Interviewer: The target is a CheW-like domain-containing protein from Meiothermus: MINTTVDKIWVLRLGDTFLGVEPKTFKEVLEVTQPAPVPLAPPPLLGLLSNQGQIVPVFDLSHILQITPGGSGIAALLEFEGQPLAFMIDEVVGLRANLSGAWIAPSPNPLFSAVLEENGKTVQILEVRNLFAHLSVQISSQAPTSDTLSRPVPQA

The starting nanobody, numbered sequentially rather than by an antibody scheme, is: EVQLVESGGGLVQPGRSLTLSCAASGFTSGFLMMGWYRQAPGKQRELVAAILGRITDYADSVKGRFTISRDNAKNSIYLQMNSLRPEDTALYYCAAEGFYSGEFGEYWGQGTQVTVSS

Predicted starting complex, target first:
């Protein structure tokens, strides 16, 4: 049986915010102590981690979401179209199934595809394509400017 | 074709234990999540336990009594059910979600019956 609709989400917590993530994109939880810093990289990028031979950028979404994180030292690892990305979370709350017909409203924030009400708490479902697109500028620091070959690049 | 085969169900007395097994075959690697669901007569199917890597989650009614585990080398999951109660009586299904031939899908077994009765 192949399911082509979203009927399940993992619920994650970051501060007082509950985030929903589709199972196909959520890979695991990473312990994050000190990601390798990237010089001059602005928030929300915290740094890079090596995970099973793969370089993973780690983000702090609390700035974008304007919330206070709990600082719990773990991150959700996502993968979308072969691209890994991690962001800090405080807790994996659990898996919610049988969500057909439970969607409440579209989110006004393009980083979220929908808003779901659960036990008096709002769960904001991540729009993973938009999240990766929004954050991709921080991970595309390898732009085609040649810095090692141009000892005489004064003609700027 | 992907197939999931459950085993280990049966008739047991309240307070006793069973272990369910689910073997997956016919797939390429890449299942992200597996889990156990159950359906009692006249009831909707409900999630019992899910496993994603090291992350586990359980229905409230089974927390502390049931344990899900996975053996990736055998493409199998298990459900250790302790302190069984009559309300645990149900048809138990194994499910897996992951990629097959580049497409994300959900796969189900045929189920194994667990009956808890004096």
């Amino acid at each position: 049986m192949i399911n082509t609709t979203v009927d399940k989400i993992w619920v994650l917590r970051l501060g007082d915010t509950f985030l929903g993530v589709e199972p196909k994109t959520f890979k695991e939880v990473l312990e994050v102590t000190q990601p390798a810093p990237v010089p001059l990289a602005p928030p929300p990028l915290l740094g890079l981690l090596s995970n099973q031979g793969q370089i993973v950028p780690v983000f702090d979404l609390s700035h974008i979401l304007q919330i206070t994180p709990g600082g719990s030292g773990i991150a959700a690892l996502l993968e979308f179209e072969g691209q890994p990305l991690a962001f800090m979370i405080d807790e994996v709350v659990g898996l919610r199934a049988n969500l057909s017909g439970a969607w409440i409203a579209p989110s006004p924030n393009p980083l979220f595809s929908a808003v779901l009400e659960e036990n008096g708490k709002t769960v904001q479902i991540l729009e993973v394509r938009n999240l990766f697109a929004h954050l991709s500028v921080q991970i595309s620091s390898q732009a085609p400017t040649s810095d090692t070959l141009s000892r005489p690049v004064p003609q700027a | 074709e992907v197939q999931l085969v459950e085993s280990g169900g049966g008739l047991v007395q309240p307070g006793r234990s069973l272990t369910l097994s689910c073997a997956a075959s016919g797939f390429t690697s890449g299942f992200l999540m597996m889990g156990w669901y159950r359906q009692a007569p006249g009831k909707q199917r409900e999630l019992v336990a899910a496993i994603l890597g090291r992350i586990t989650d359980y229905a409230d009614s089974v927390k502390g009594r049931f344990t899900i585990s996975r053996d990736n080398a055998k493409n199998s999951i298990y459900l250790q059910m302790n302190s069984l109660r009559p309300e645990d009586t149900a048809l138990y299904y194994c499910a897996a979600e992951g990629f097959y031939s580049g497409e994300f899908g959900e796969y189900w077994g045929q189920g194994t019956q667990v009956t808890v009765s004096s």

All structures and binding outcomes here are computed predictions, not measurements.

The first variant puts proline in place of Glu97 and methionine in place of Gly105 in the binder's CDR3. Glu97 forms a salt bridge with target Lys8, while Gly105 has no consistent contact. What's that likely to do to binding?

Designer: Likely diminish it greatly. No reliable bound arrangement emerges. Proline removes the charge facing Lys8 and may distort the loop, though either swap could be responsible.

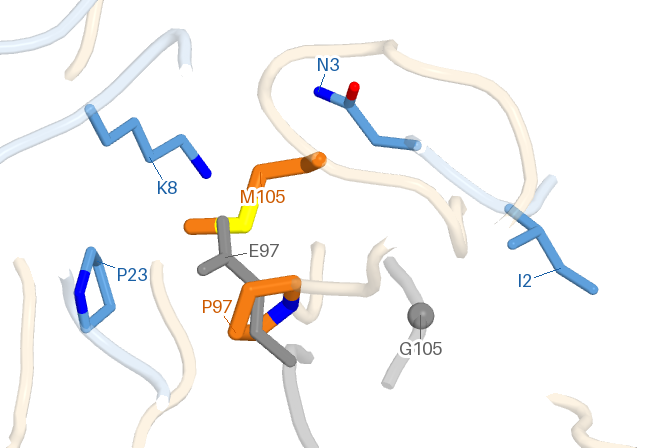
Proline at 97 and methionine at 105 are overlaid on the parent's pose near target Lys8 and Pro23, with old side chains gray, new ones orange and target residues blue. Throughout, dashed lines are the polar contacts of just the one model drawn; the text follows the consensus of the predictions, so the two can differ.

Interviewer: Binder Ala50, in CDR2, only grazes target Leu95. How does tryptophan in its place stack up against the parent?

Designer: Far behind in predicted binding, with no dependable placement on the target. The space beside Leu95 is probably too small for so large a ring.

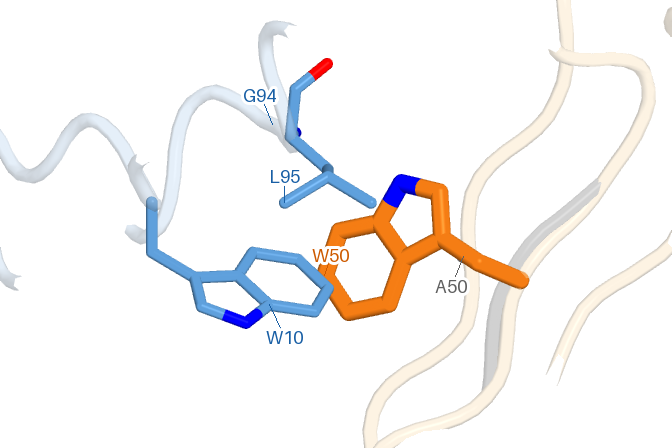
Tryptophan in place of Ala50 is overlaid on the parent's pose beside target Trp10, Gly94 and Leu95.

Interviewer: Take aspartate in place of Glu97, the partner of target Lys8, and tryptophan in place of Phe99, which brushes target Lys24. Would that variant be preferred?

Designer: Yes, it's predicted to bind far better and becomes the parent. Asp97 keeps the salt bridge, though neither it nor binder Tyr37 now packs against Lys8, and Trp99 still only brushes Lys24. A shorter acid may hold the charge with less flexibility, but the contacts don't explain so large a gain or say which swap supplies it.

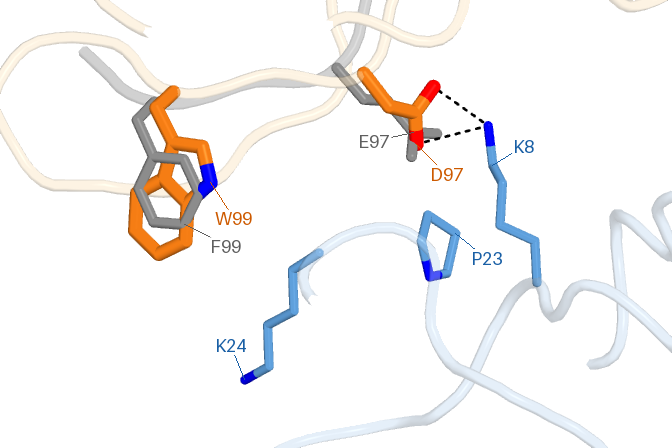
Aspartate at 97 and tryptophan at 99 appear with target Lys8, Pro23 and Lys24.

Interviewer: Binder Leu52 rests against target Trp10, Phe26 and Lys27. Binder Asp57 touches target Gly94 and hydrogen-bonds to the backbone of Leu95. Are isoleucine in place of Leu52 and lysine in place of Asp57 neutral together?

Designer: No, they're predicted to be very detrimental, and the binding geometry becomes uncertain. Lysine can't accept a hydrogen bond as aspartate does, and isoleucine's branching may fit the aromatic patch poorly.

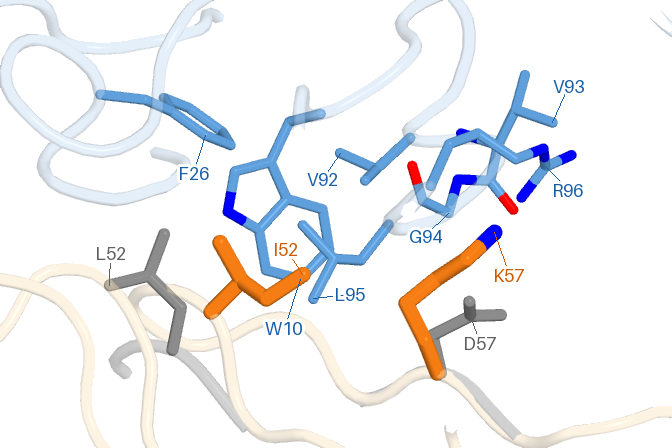
Isoleucine at 52 and lysine at 57 are overlaid on the parent's pose near target Trp10, Phe26, Gly94 and Leu95.

Interviewer: Now valine goes in place of both Phe31 and Ile55. The first skims target Lys27, and the second meets target Trp10, Phe26, Val29 and Val92. What's the likely effect on binding?

Designer: They likely enhance it, and both swaps carry forward. Val31 has no lasting contact, while Val55 gives up only Phe26. Binder Leu32 gains packing against target Lys27, and binder Asp57 a salt bridge to target Arg96. Binder Tyr37 loses its hydrogen bond to target Lys8, and binder Glu106 no longer sits near the like charge of target Asp7. Smaller side chains may let the loops settle differently.

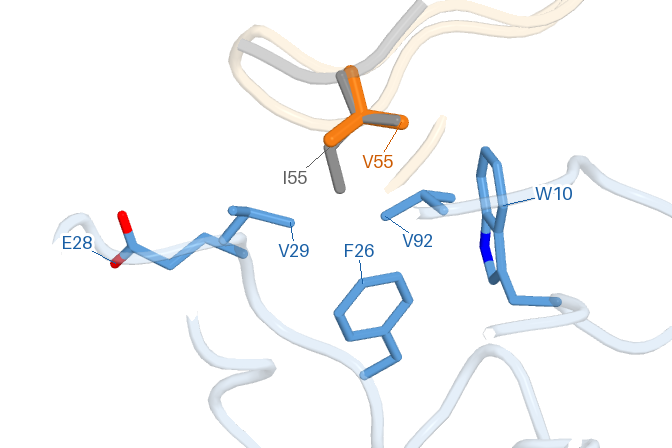
Valine in place of Ile55 appears with target Trp10, Phe26, Val29 and Val92.

Interviewer: Binder Leu32 lies against target Lys24 and Lys27, and binder Phe104 against that same Lys24. How do lysine in place of Leu32 and valine in place of Phe104 compare with the parent?

Designer: Far behind on modelled binding, without a convincing complex. I suspect repulsion between the lysines, the loss of phenylalanine's broad face, or both.

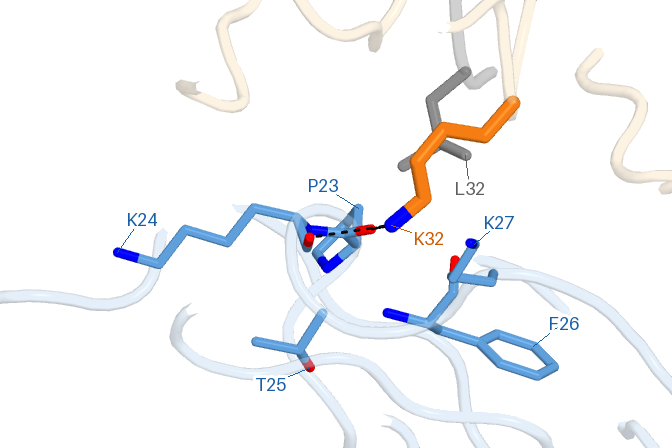
Lysine in place of Leu32 is shown with target Lys24, Phe26 and Lys27.

Interviewer: Binder Arg54 forms a salt bridge with target Glu31, and binder Val55 covers target Trp10, Val29 and Val92. Would glutamate in place of each be preferred?

Designer: No, the parent is expected to bind far better. Glu54 has no stable contact, and Glu55 keeps the two valines but loses Trp10. An attraction becomes a possible repulsion while a charge lands on a hydrophobic patch, and both plausibly hurt.

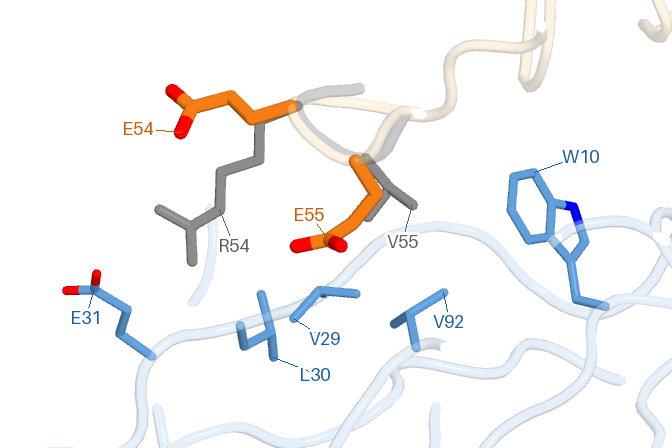
Glutamates at 54 and 55 appear with target Trp10, Val29, Glu31 and Val92.

Interviewer: Binder Met33 touches target Lys8, Trp10, Pro23 and Leu95. Is it neutral to put phenylalanine in its place, along with glutamate in place of Phe104, which leans on target Lys24?

Designer: No, the computed effect is severely detrimental, and no trustworthy arrangement appears. A rigid ring may crowd position 33, and any attraction between Glu104 and Lys24 seems unable to rescue the pair.

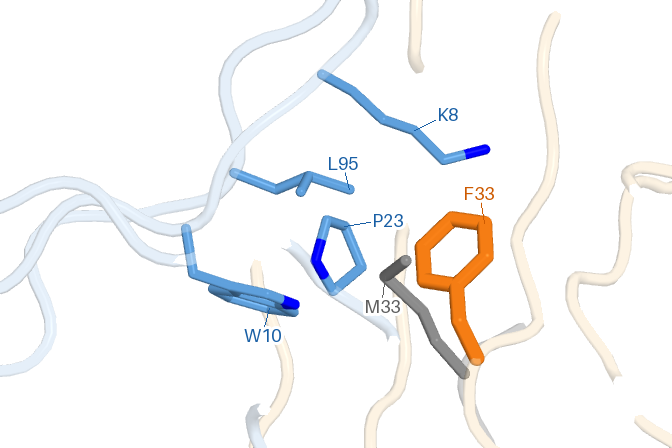
Phenylalanine in place of Met33 is drawn with target Lys8, Trp10, Pro23 and Leu95.

Interviewer: What are histidine in place of Met33 and tryptophan in place of Leu52 likely to do to binding? Both old residues contact target Trp10 and its surroundings.

Designer: Likely diminish it sharply. The nanobody can't be placed with confidence, so it's only an inference that two rings fit poorly where flexible chains lie in the parent.

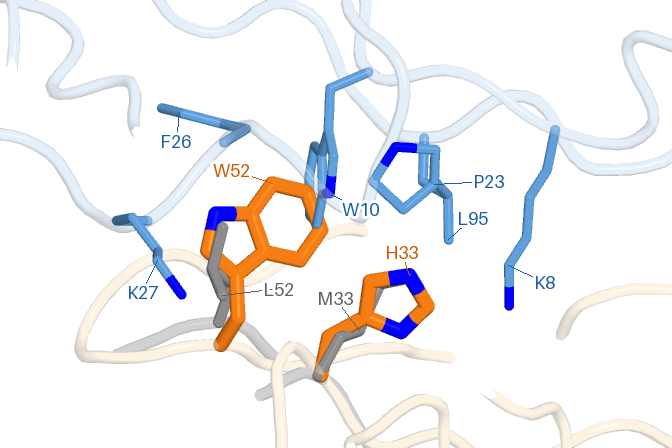
Histidine at 33 and tryptophan at 52 are overlaid on the parent's pose near target Trp10, Pro23 and Phe26.

Interviewer: Consider glutamate in place of Met33, beside target Lys8 and Trp10, with phenylalanine in place of Arg54, the partner of target Glu31. How does that stack up?

Designer: Behind the parent in predicted binding. Glu33 forms a salt bridge with Lys8 and still touches target Trp10 and Leu95. Phe54 lies against target Val29 and Glu31 with no salt bridge, and binder Val55 loses Trp10. The new charge pair apparently doesn't repay those losses.

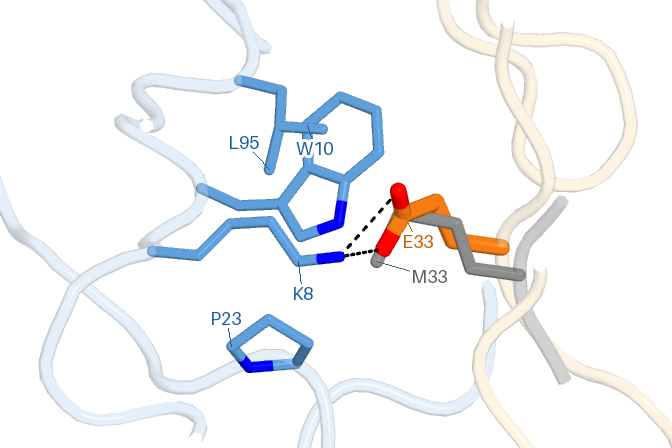
Glutamate in place of Met33 appears with target Lys8, Trp10 and Leu95.

Interviewer: Would glutamate alone in place of Leu32, next to target Lys24 and Lys27, be preferred?

Designer: No, predicted binding is about the same, so the parent stays. Glu32 loses Lys24 but forms a salt bridge with Lys27, and binder Trp99 settles against Lys24. Meanwhile, binder Asp57 loses its bridge to target Arg96. The gains and losses may simply cancel.

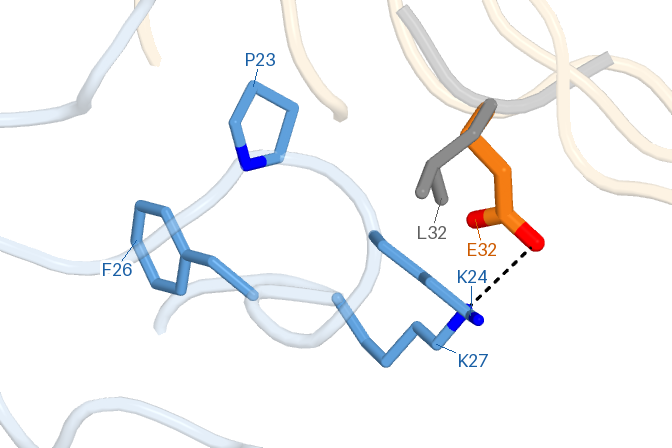
Glutamate in place of Leu32 is shown with target Lys24 and Lys27.

Interviewer: Binder Leu32 touches those two target lysines, and binder Asp97 pairs with target Lys8. Is glycine in place of Leu32, with leucine in place of Asp97, a neutral change?

Designer: No, it's predicted to be highly detrimental, leaving the complex ill-defined. Glycine has no side chain to pack, and leucine has no charge to offer Lys8, so two supports probably go at once.

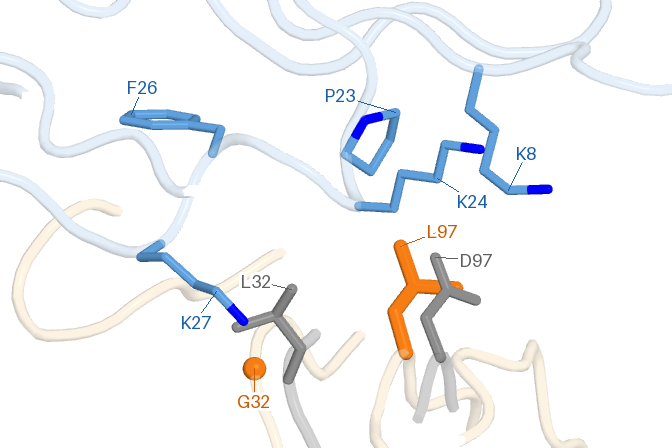
Glycine at 32 and leucine at 97 appear with target Lys8, Lys24 and Lys27.

Interviewer: What's the likely effect on binding of isoleucine in place of Val55 and leucine in place of Phe104? Val55 contacts target Trp10, Val29 and Val92, and Phe104 contacts target Lys24.

Designer: Likely a large loss. Ile55 reaches target Phe26 and Glu28 but leaves Val92, while Leu104 keeps Lys24. The nanobody shifts: its Leu32 and Leu52 lose target Lys27, Leu32 picks up target Pro23, and its Asp57 trades the bridge to target Arg96 for contact with Trp10. Even conservative swaps can apparently unseat their neighbours.

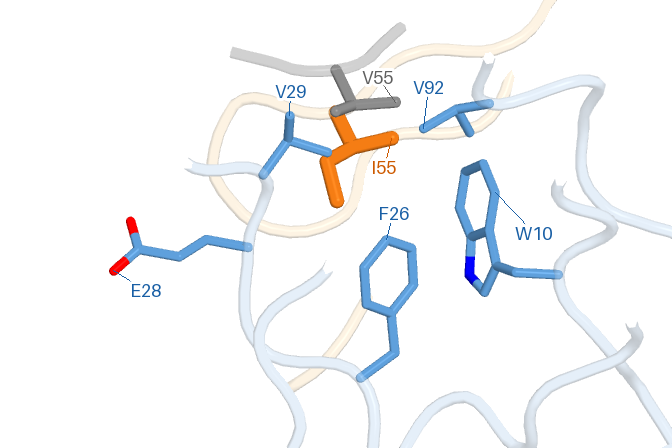
Isoleucine in place of Val55 is drawn with target Trp10, Phe26, Glu28, Val29 and Val92.

Interviewer: How does tyrosine in place of Leu32, with asparagine in place of Phe104, compare with the parent? Both old residues touch target Lys24, and Leu32 also touches target Lys27.

Designer: Far behind on computed binding. Tyr32 retains only Lys27, and Asn104 hardly reaches Lys24. That lysine's hydrocarbon stem probably benefits from the nonpolar cover this variant withdraws.

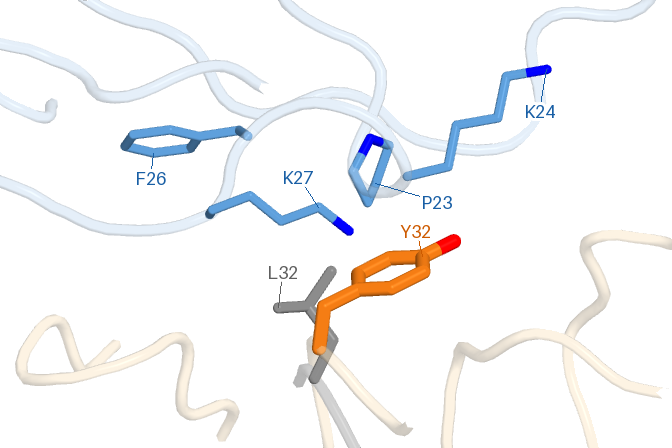
Tyrosine in place of Leu32 appears with target Pro23, Lys24 and Lys27.

Interviewer: Suppose isoleucine goes in place of Val55, on the target's Trp10 patch, and lysine in place of Asp97, opposite target Lys8. Would that be preferred?

Designer: No, the parent is predicted to bind far better, and the variant finds no clear seat. Setting lysine against lysine is the likelier cause, since earlier parents accommodate Ile55, but the swaps aren't separated here.

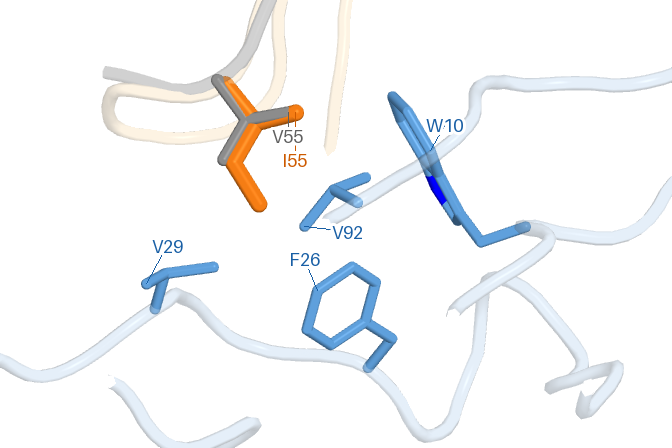
Isoleucine in place of Val55 is overlaid on the parent's pose near target Trp10, Phe26, Val29 and Val92.

Interviewer: Is threonine in place of Met33 neutral? The methionine reaches target Lys8, Trp10, Pro23 and Leu95.

Designer: No, it's predicted to be beneficial, and this variant becomes the parent. Thr33 touches only Trp10, but also hydrogen-bonds to it. Binder Ala50 now packs against Trp10 too, and binder Leu52 reaches target Glu28. The short side chain probably supplies a well-placed hydroxyl while letting its neighbours close in.

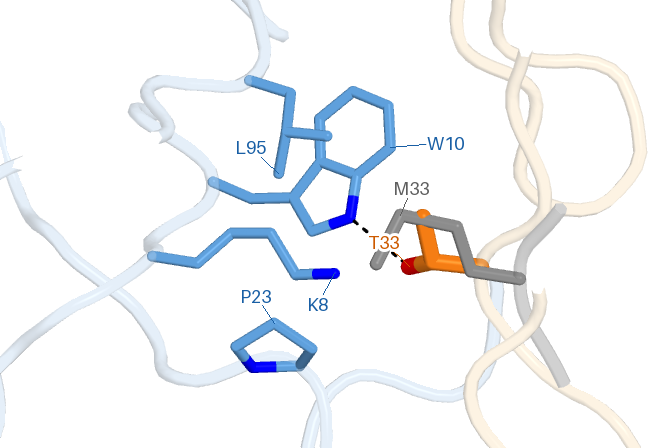
Threonine in place of Met33 is shown with target Lys8, Trp10, Pro23 and Leu95.

Interviewer: Binder Val55 still covers target Trp10, Val29 and Val92, and binder Phe104 now meets target Pro23 and Lys24. What are glutamate in place of Val55 and leucine in place of Phe104 likely to do to binding?

Designer: Likely diminish it greatly. Glu55 loses Trp10, as it does in the earlier variant, and Leu104 loses Pro23. Reduced hydrophobic cover at both sites is a plausible reason.

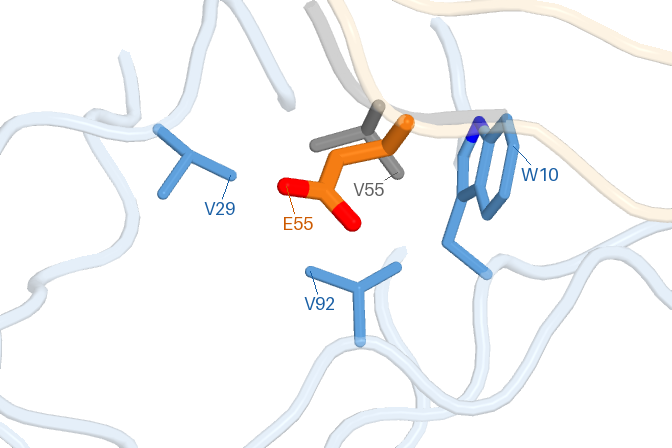
Glutamate in place of Val55 appears with target Trp10, Val29 and Val92.

Interviewer: Which design comes out best overall?

Designer: The one carrying Val31, Thr33, Val55, Asp97 and Trp99, which is predicted to bind far better than the start: EVQLVESGGGLVQPGRSLTLSCAASGFTSGVLTMGWYRQAPGKQRELVAAILGRVTDYADSVKGRFTISRDNAKNSIYLQMNSLRPEDTALYYCAADGWYSGEFGEYWGQGTQVTVSS

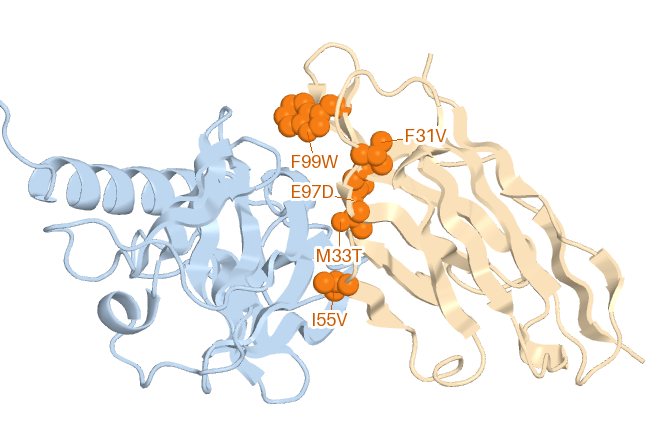
The whole final complex shows the target in pale blue and the binder in pale orange, with side chains that differ from the start as orange spheres.

Interviewer: So what does this target want from a binder?

Designer: The predictions favor compact side chains around target Trp10: a hydrogen-bonding threonine at binder position 33, alanine at 50, leucine at 52 and valine at 55. They also favor nonpolar cover for target Pro23, Lys24 and Lys27, supplied by binder Leu32, Trp99 and Phe104, although glutamate is tolerated at 32.

Around that core, the favored charges are complementary. Binder Asp97 and Glu106 pair with target Lys8, binder Asp57 engages target Arg96 and the Leu95 backbone, and binder Arg54 lies against target Glu31.

The predictions argue against tryptophan at 50 and, less directly, against rings at 33 or 52, an acid at 55, losing the charges at 54, 57 or 97, and replacing Phe104. Those less direct warnings come from paired swaps, so each position's share of the penalty remains uncertain.